# Reading a minibinder interface on serine acetyltransferase

The surface covered in this design is a helical, largely hydrophobic patch at the start of the target chain, bordered by arginines. The target is a bacterial serine acetyltransferase, and the binder is a 93-residue miniprotein with three helices.

Target sequence: MEAVEMLVRLRLRPGIGRVANAALHVLGVDFPASVRVGPGLALPHGAVGLVVHEDTVIGANVKIYQGVTIGRSDTHLTGARADGGRVVVEDDVVIGAGAVVLFRSGSTTTIGRGAVVGANAVVLRSVPPGEIWAGNPARPTRRTGPSS

Starting binder sequence: SDDDEFDFDEDDFAAVMEDLNDEFGIDDEEDRKLVRRLWEALKAYSKPRRQRGAGSPEYRKELARLEAALKEVIFEFLEVLLKKFEEKERRSS

Predicted structure:
Amino acid sequence: MEAVEMLVRLRLRPGIGRVANAALHVLGVDFPASVRVGPGLALPHGAVGLVVHEDTVIGANVKIYQGVTIGRSDTHLTGARADGGRVVVEDDVVIGAGAVVLFRSGSTTTIGRGAVVGANAVVLRSVPPGEIWAGNPARPTRRTGPSS
Amino acid sequence: SDDDEFDFDEDDFAAVMEDLNDEFGIDDEEDRKLVRRLWEALKAYSKPRRQRGAGSPEYRKELARLEAALKEVIFEFLEVLLKKFEEKERRSS
């Protein structure tokens, strides 16, 4: 278990949570209390620069590298027009360093089970399970192994 | 002192220590001293950073020093927590 992962676990505690949240901030990690997180979250390289939208749901055994942003694409909308939607990161997903994963208000972007988001990719729509997406905007990459 | 303008008071510190004892069994004087060092480092880092003029090389150097010191104490503290967590897991298995 990495040190920053322990801080994420503590962020909800009534006493130590205030210290944990301050420590996360100093370490450059924005990980709101409202984010639901399954077991086995891995945050390599101290998660420096990680920003996670408050409505995000993260499944089991997910790995998220440093500098990742999970957020809303249509930030110019306010009030009821900006309501709803989230990013859902399913089990066994890997999100590469510096990737940006976005949802539109009212819509859900799902990173399917076992998917891989390449470093610095900009994901604007759901990624099917098991697929590897890269680039800006992110697109499926060619697979080089056996076909399923 | 006039420097004690921070949000953190002694009741907050007591609450932190109570949580740590409840969750990890951290209640000895060595651990209390470490948590106090972390507390003081957070306070120092949170002050307005206007030493020797904002934006100066001296200001940026001092800010970097405070951040580095705070990170060191944070990691030292987390090392203690992880050790206690591992001990708790062994007893539960």
């Amino acid at each position: 278990m990495e040190a920053v992962e322990m801080l994420v676990r503590l962020r909800l505690r009534p006493g130590i949570g205030r210290v944990a949240n301050a420590a996360l901030h100093v370490l450059g990690v924005d990980f709101p209390a409202s984010v639901r997180v399954g077991p086995g979250l891995a945050l390599p390289h101290g998660a420096v620069g990680l920003v996670v939208h408050e409505d995000t749901v993260i499944g089991a055994n997910v790995k998220i590298y440093q500098g990742v942003t999970i957020g809303r694409s249509d930030t110019h909308l306010t009030g009821a027009r900006a309501d709803g939607g989230r990013v859902v990161v399913e089990d066994d997903v890997v999100i590469g360093a510096g990737a940006v994963v976005l949802f539109r208000s009212g819509s859900t972007t799902t990173i399917g089970r076992g998917a891989v988001v390449g470093a610095n990719a900009v994901v604007l729509r759901s990624v099917p399970p098991g697929e590897i997406w890269a680039g800006n905007p992110a697109r499926p990459t060619r697979r080089t192994g056996p076909s399923s | 002192s006039d420097d004690d303008e921070f949000d953190f008071d002694e009741d907050d510190f007591a609450a932190v220590m109570e949580d740590l004892n409840d969750e990890f069994g951290i209640d000895d004087e060595e651990d209390r001293k470490l948590v106090r060092r972390l507390w003081e480092a957070l306070k120092a880092y949170s002050k307005p950073r206007r030493q020797r003029g904002a934006g100066s090389p001296e200001y940026r150097k001092e800010l970097a020093r405070l951040e580095a010191a705070l990170k060191e104490v944070i990691f030292e503290f987390l090392e203690v927590l992880l050790k206690k967590f591992e001990e708790k897991e062994r007893r539960s298995s």

All structures here are computed, and so is every judgment that a substitution helps, harms or preserves binding; nothing is measured.

In the starting model, binder helix 1 runs past target R13, G15, I16 and R18. Helix 2 meets target V19 and V26, while helix 3 stretches from target A23, V26 and L27 to M1, A3, M6 and L7. Each trial makes one substitution in the parent sequence, meaning the best design so far, and is compared with that parent.

## Trial 1: L20P

Binder L20, in helix 1, packs against target I16. Replacing it with proline is predicted to weaken binding to the target, and the parent sequence stays.

The variant has no reliable bound pose from which to read contacts. Proline lacks the backbone NH needed for helical hydrogen bonding, so it plausibly distorts helix 1 as well as removing a hydrophobic partner for I16.

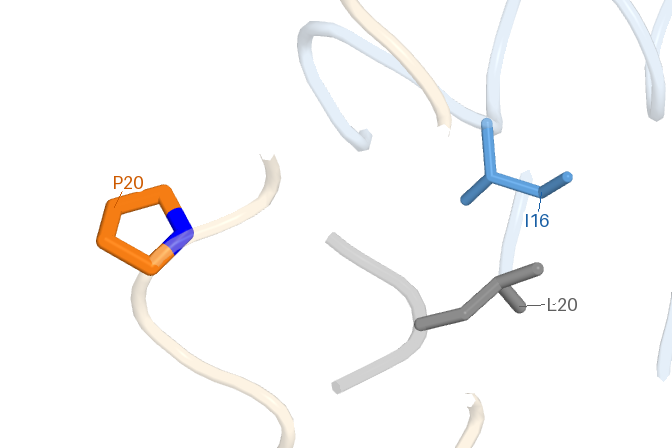
L20P near target I16, with the variant laid onto the earlier design's pose; in the close-ups the old side chain is gray, the new one orange and target residues blue. Here and below, any dashes link polar atoms that lie close in one sampled model; some don't hold up in repeat predictions, and the text doesn't count them.

## Trial 2: E67Y

Binder E67, in helix 3, only grazes target V26. Per the model, E67Y probably leaves recognition of the target intact, and it is not carried forward.

The tyrosine rests on V26 and forms a hydrogen bond to its backbone. These contacts may be too peripheral to matter: an added interaction need not be a net gain.

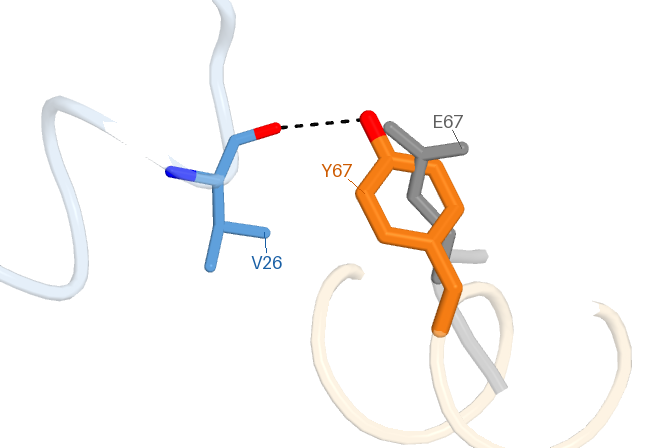
E67Y beside target V26.

## Trial 3: L42F

Binder L42, in helix 2, makes only slight contact with target V19 and A22. With phenylalanine in its place, predicted binding improves, and L42F enters the parent sequence.

F42 packs on target A22 and A23. Alanines leave a shallow hollow on a helix surface, and a flat ring probably covers it better than leucine does. Elsewhere, binder F85 gains contact with target R9, while binder L38 loses target V19.

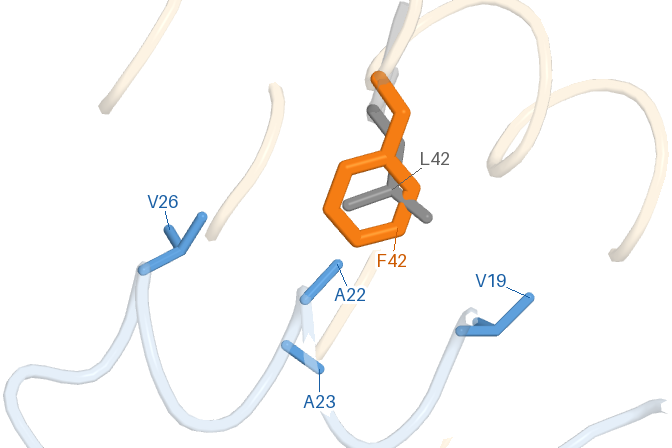
L42F with target V19, A22, A23 and V26.

## Trial 4: F6L

Binder F6 lies in the loop before helix 1 and has no persistent contact with the target in this parent. F6L leaves predicted binding essentially unchanged and is set aside.

The leucine does settle against target A22. A small contact from a presumably flexible loop may offer too little to pay for holding that loop in place.

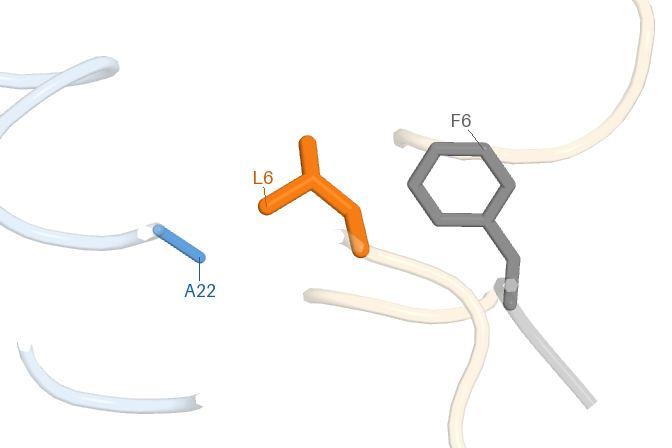
F6L near target A22, with the old binder laid onto the new pose.

## Trial 5: D19Y

Binder D19, in helix 1, forms a salt bridge with target R13 and hydrogen bonds to the backbone of G15 and I16, and packs against all three. Per the model, D19Y probably impairs recognition of the target severely. The parent keeps aspartate.

No dependable pose emerges for the variant. Target G15 and I16 lie at the start of a helix, where exposed backbone NH groups suit a carboxylate. Tyrosine probably cannot take over this capping role, and its bulk may crowd the site.

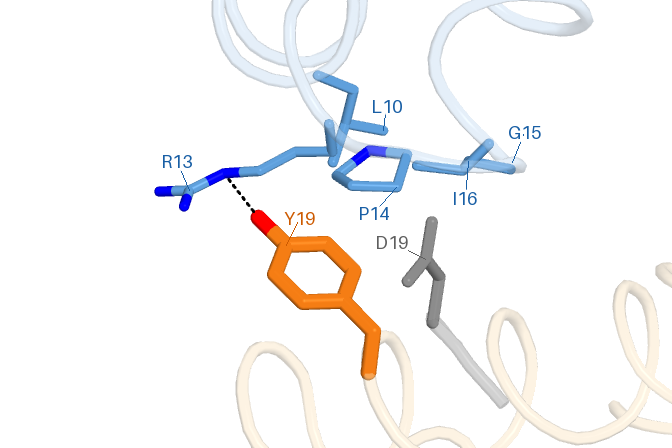
D19Y with target L10, R13, P14, G15 and I16.

## Trial 6: F6M

Here binder F6, still without a stable target partner, becomes methionine. Predicted binding holds, and the parent sequence is retained.

The methionine just brushes target R18. As with leucine, the likely explanation is that this loop side chain contributes little to the interface.

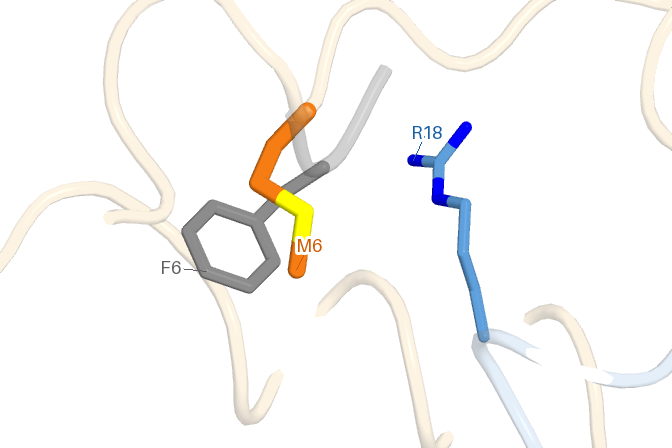
F6M near target R18, with the old binder laid onto the new pose.

## Trial 7: E5D

Binder E5, in the same loop, has a marginal contact with target R18. E5D is predicted to leave binding about where it was, and it is not adopted.

Aspartate keeps the negative charge but is one carbon shorter, and it makes no lasting target contact. The faint contact with R18 appears dispensable.

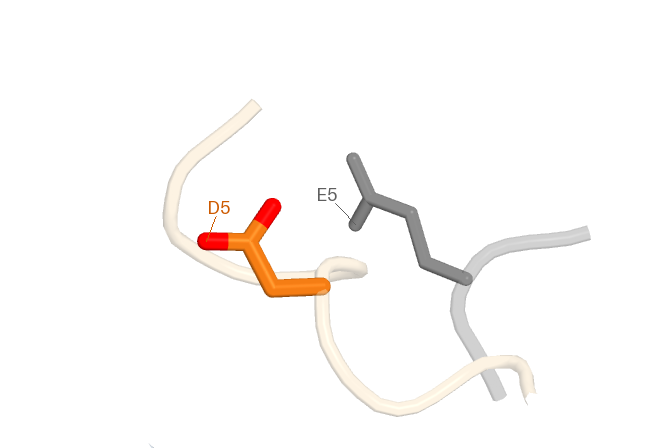
Close-up of E5D, with the old binder laid onto the new pose and no target residue near enough to be drawn.

## Trial 8: L82I

Binder L82, in helix 3, packs against target M1 and M6. Per the model, L82I probably enhances recognition of the target, and it joins L42F in the parent sequence.

Isoleucine touches the same two methionines, and binder F8 gains contact with target V19. The local contacts do not explain the improvement, though moving the side-chain branch nearer the backbone may subtly adjust the fit.

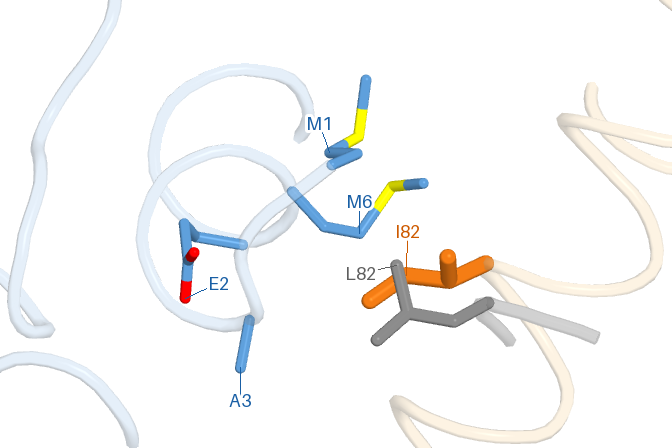
L82I with target M1, E2, A3 and M6.

## Trial 9: F24M

Binder F24, in helix 1, lies against target M6 and L10. When it becomes methionine, predicted binding worsens, so phenylalanine stays.

The methionine holds no consistent contact with the target, and binder F8 loses target V19. A broad, rigid ring probably spans the two hydrophobic target side chains in a way that a slender, flexible chain cannot.

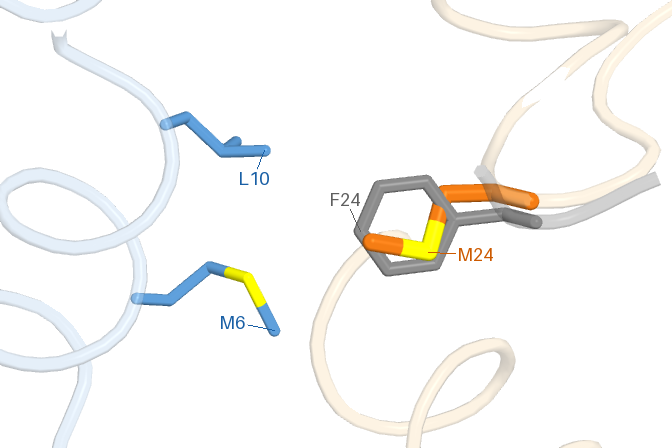
F24M with target M6 and L10.

## Trial 10: L78F

Binder L78, in helix 3, contacts target A3, M6 and L7. L78F leaves modelled binding much the same, and the parent sequence is kept.

Phenylalanine meets the same three residues. Binder E5 also gains a hydrogen bond to target H25, and binder I82 reaches target E2. The site seems to accommodate a ring without rewarding the extra bulk.

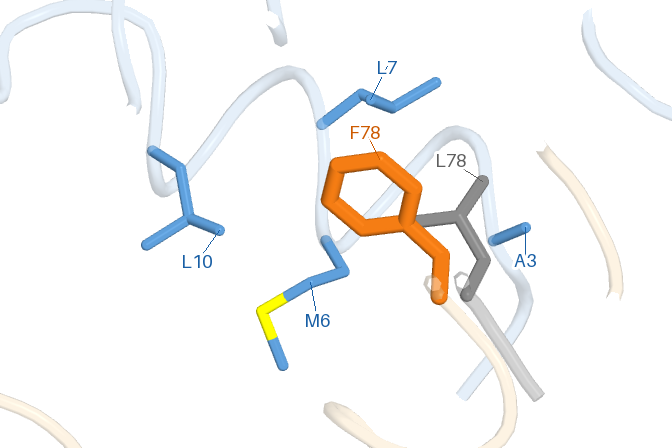
L78F with target A3, M6, L7 and L10.

## Trial 11: F42W

In the current parent, binder F42 packs on target V19, A22 and A23. Per the model, F42W probably impairs recognition of the target by a large margin, and it is discarded.

Tryptophan keeps A22 and reaches V26, but gives up V19 and A23. Binder F8 also loses target V19, while binder V16 gains target G15. The double ring is probably too large to sit in the hollow that phenylalanine occupies.

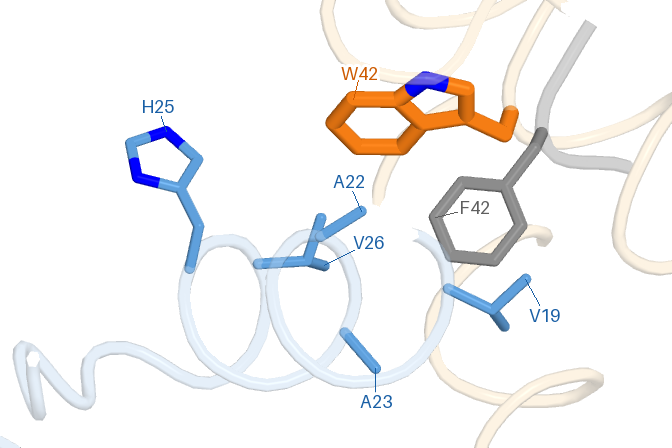
F42W with target V19, A22, A23, H25 and V26.

## Trial 12: F6L

This substitution now meets a different parent, one carrying L82I, in which binder F6 packs on target A22 and V26. Predicted binding holds, and the parent sequence does not change.

Leucine retains only a light touch on A22. Losing the ring's contacts at no evident cost suggests that they are incidental, even though they look useful in the structure.

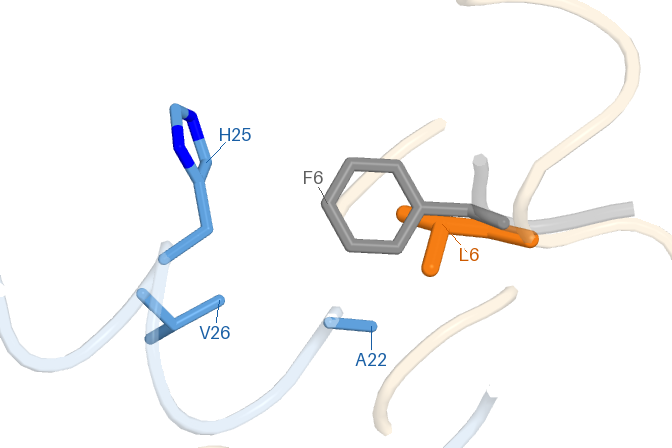
F6L with target A22, H25 and V26.

## Trial 13: D7Q

Binder D7, also in the loop, forms a hydrogen bond through its backbone to target R18. D7Q leaves predicted binding roughly unchanged and is not kept.

Glutamine has no sustained target contact. Neither the hydrogen bond nor this negative charge seems important, perhaps because both are exposed to water.

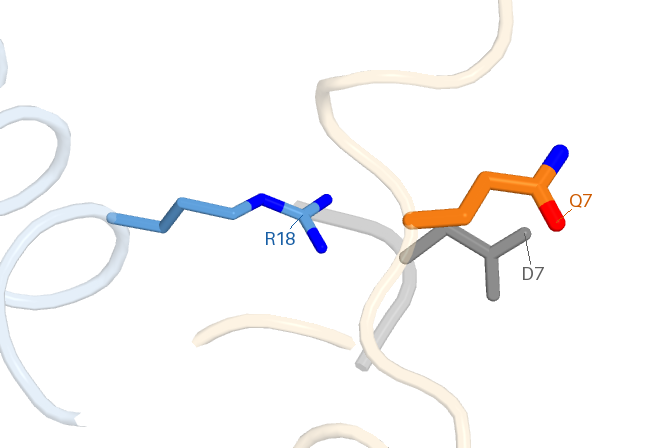
D7Q near target R18.

## Trial 14: D19E

Binder D19 pairs with target R13 in a salt bridge, and both packs against G15 and I16 and hydrogen bonds to their backbone. Per the model, D19E probably enhances recognition of the target. It becomes part of the parent sequence.

Glutamate preserves the G15 and I16 interactions but drops the salt bridge. Binder V16 shifts from target I16 to G15 and V19, and binder E5 gains a hydrogen bond to target H25. Binder F24 loses target M6, and binder F77 loses target I16.

Read alongside D19Y, this suggests that the key feature is a carboxylate capping the target helix. The longer side chain may let the binder settle more comfortably around that cap.

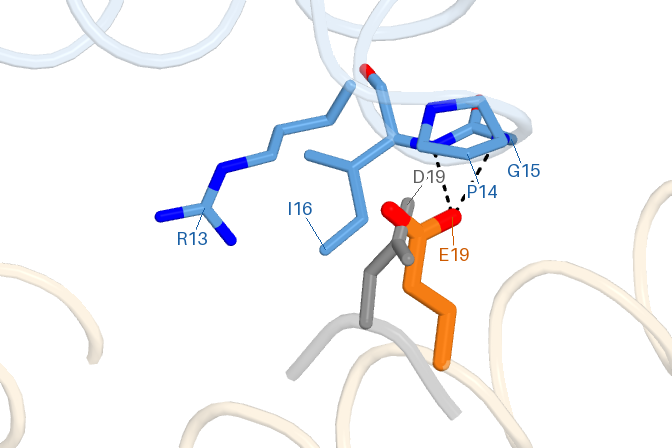
D19E with target R13, P14, G15 and I16.

## Trial 15: F42I

Binder F42, resting on target A22 and A23, is changed to isoleucine. Predicted binding worsens sharply, and F42 remains.

Isoleucine reaches only A22. In the binder loop, E5 loses target H25 and F6 loses target V26. New packing of binder E23 on target R13 and binder Y45 on target V26 evidently does not compensate. The comparisons at position 42 point to a fit by shape: leucine and isoleucine seem to cover too little, while tryptophan seems too big.

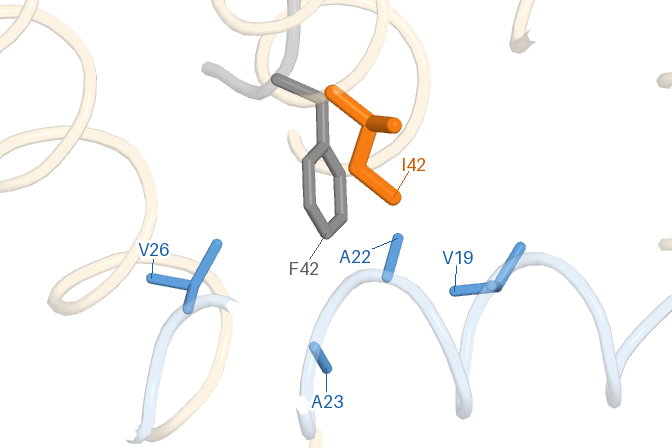
F42I with target V19, A22, A23 and V26.

## Trial 16: L78A

Binder L78 packs against target A3, M6 and L7. L78A is predicted to strengthen binding to the target, and it is carried forward.

Alanine touches only A3, but its neighbors in helix 3 gain contacts: I74 with target L27 and L81 with target M6. Binder E23 packs on target R13, while binder V16 loses target V19 and binder F24 loses target I16. A small residue may let helix 3 sit closer to the target. Since phenylalanine is tolerated too, this looks more like repacking than relief of a simple clash.

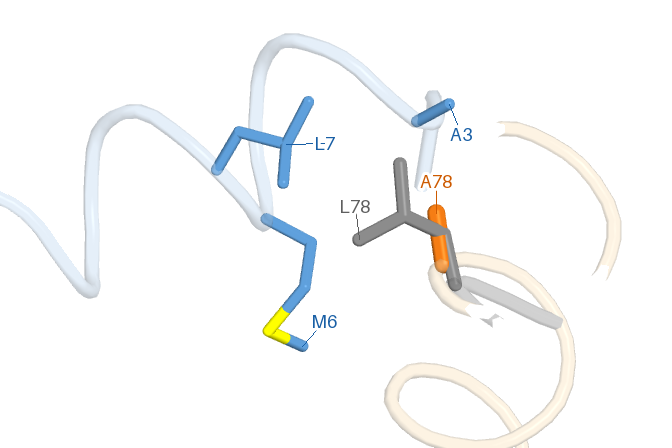
L78A with target A3, M6 and L7.

## The resulting design

The best design overall carries D19E, L42F, L78A and L82I. Its predicted binding is far better than that of the starting design, and its interface is modelled with confidence.

Final binder sequence: SDDDEFDFDEDDFAAVMEELNDEFGIDDEEDRKLVRRLWEAFKAYSKPRRQRGAGSPEYRKELARLEAALKEVIFEFAEVLIKKFEEKERRSS

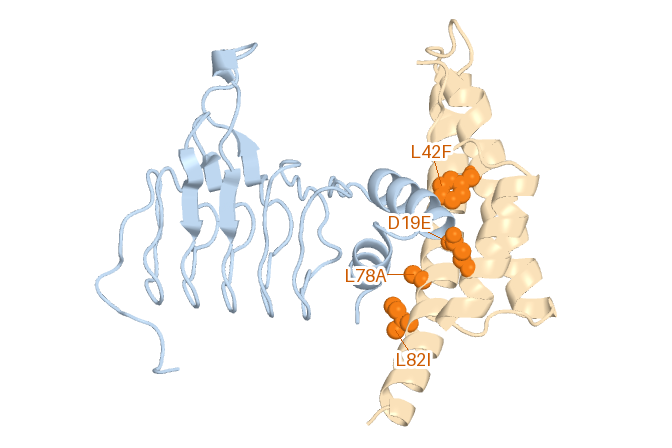
The whole final complex, with the target pale blue, the binder pale orange and the side chains that differ from the start as orange spheres.

## What this target wants from a binder

The predictions favor a carboxylate at binder position 19, preferably glutamate, to cap the target backbone at G15 and I16. They favor phenylalanine at 42 over target A22 and A23, and at 24 against target M6 and L10. In helix 3, they prefer a small alanine at 78 facing target A3, and isoleucine at 82 against target M1 and M6.

Binder L20, W39, I74, F75, L81 and F85 extend the hydrophobic contact, while D12 and E23 form salt bridges with target R18 and R13. Of these, only L20 is varied, so the roles of the rest are inferred from the structure alone.

The predictions argue against proline at 20, tyrosine at 19, methionine at 24, and tryptophan or isoleucine at 42. The substitutions tried at loop positions 5 to 7 and at 67 make little difference. What the models favor overall is a well-placed helix cap and hydrophobic side chains sized to the surface beneath them.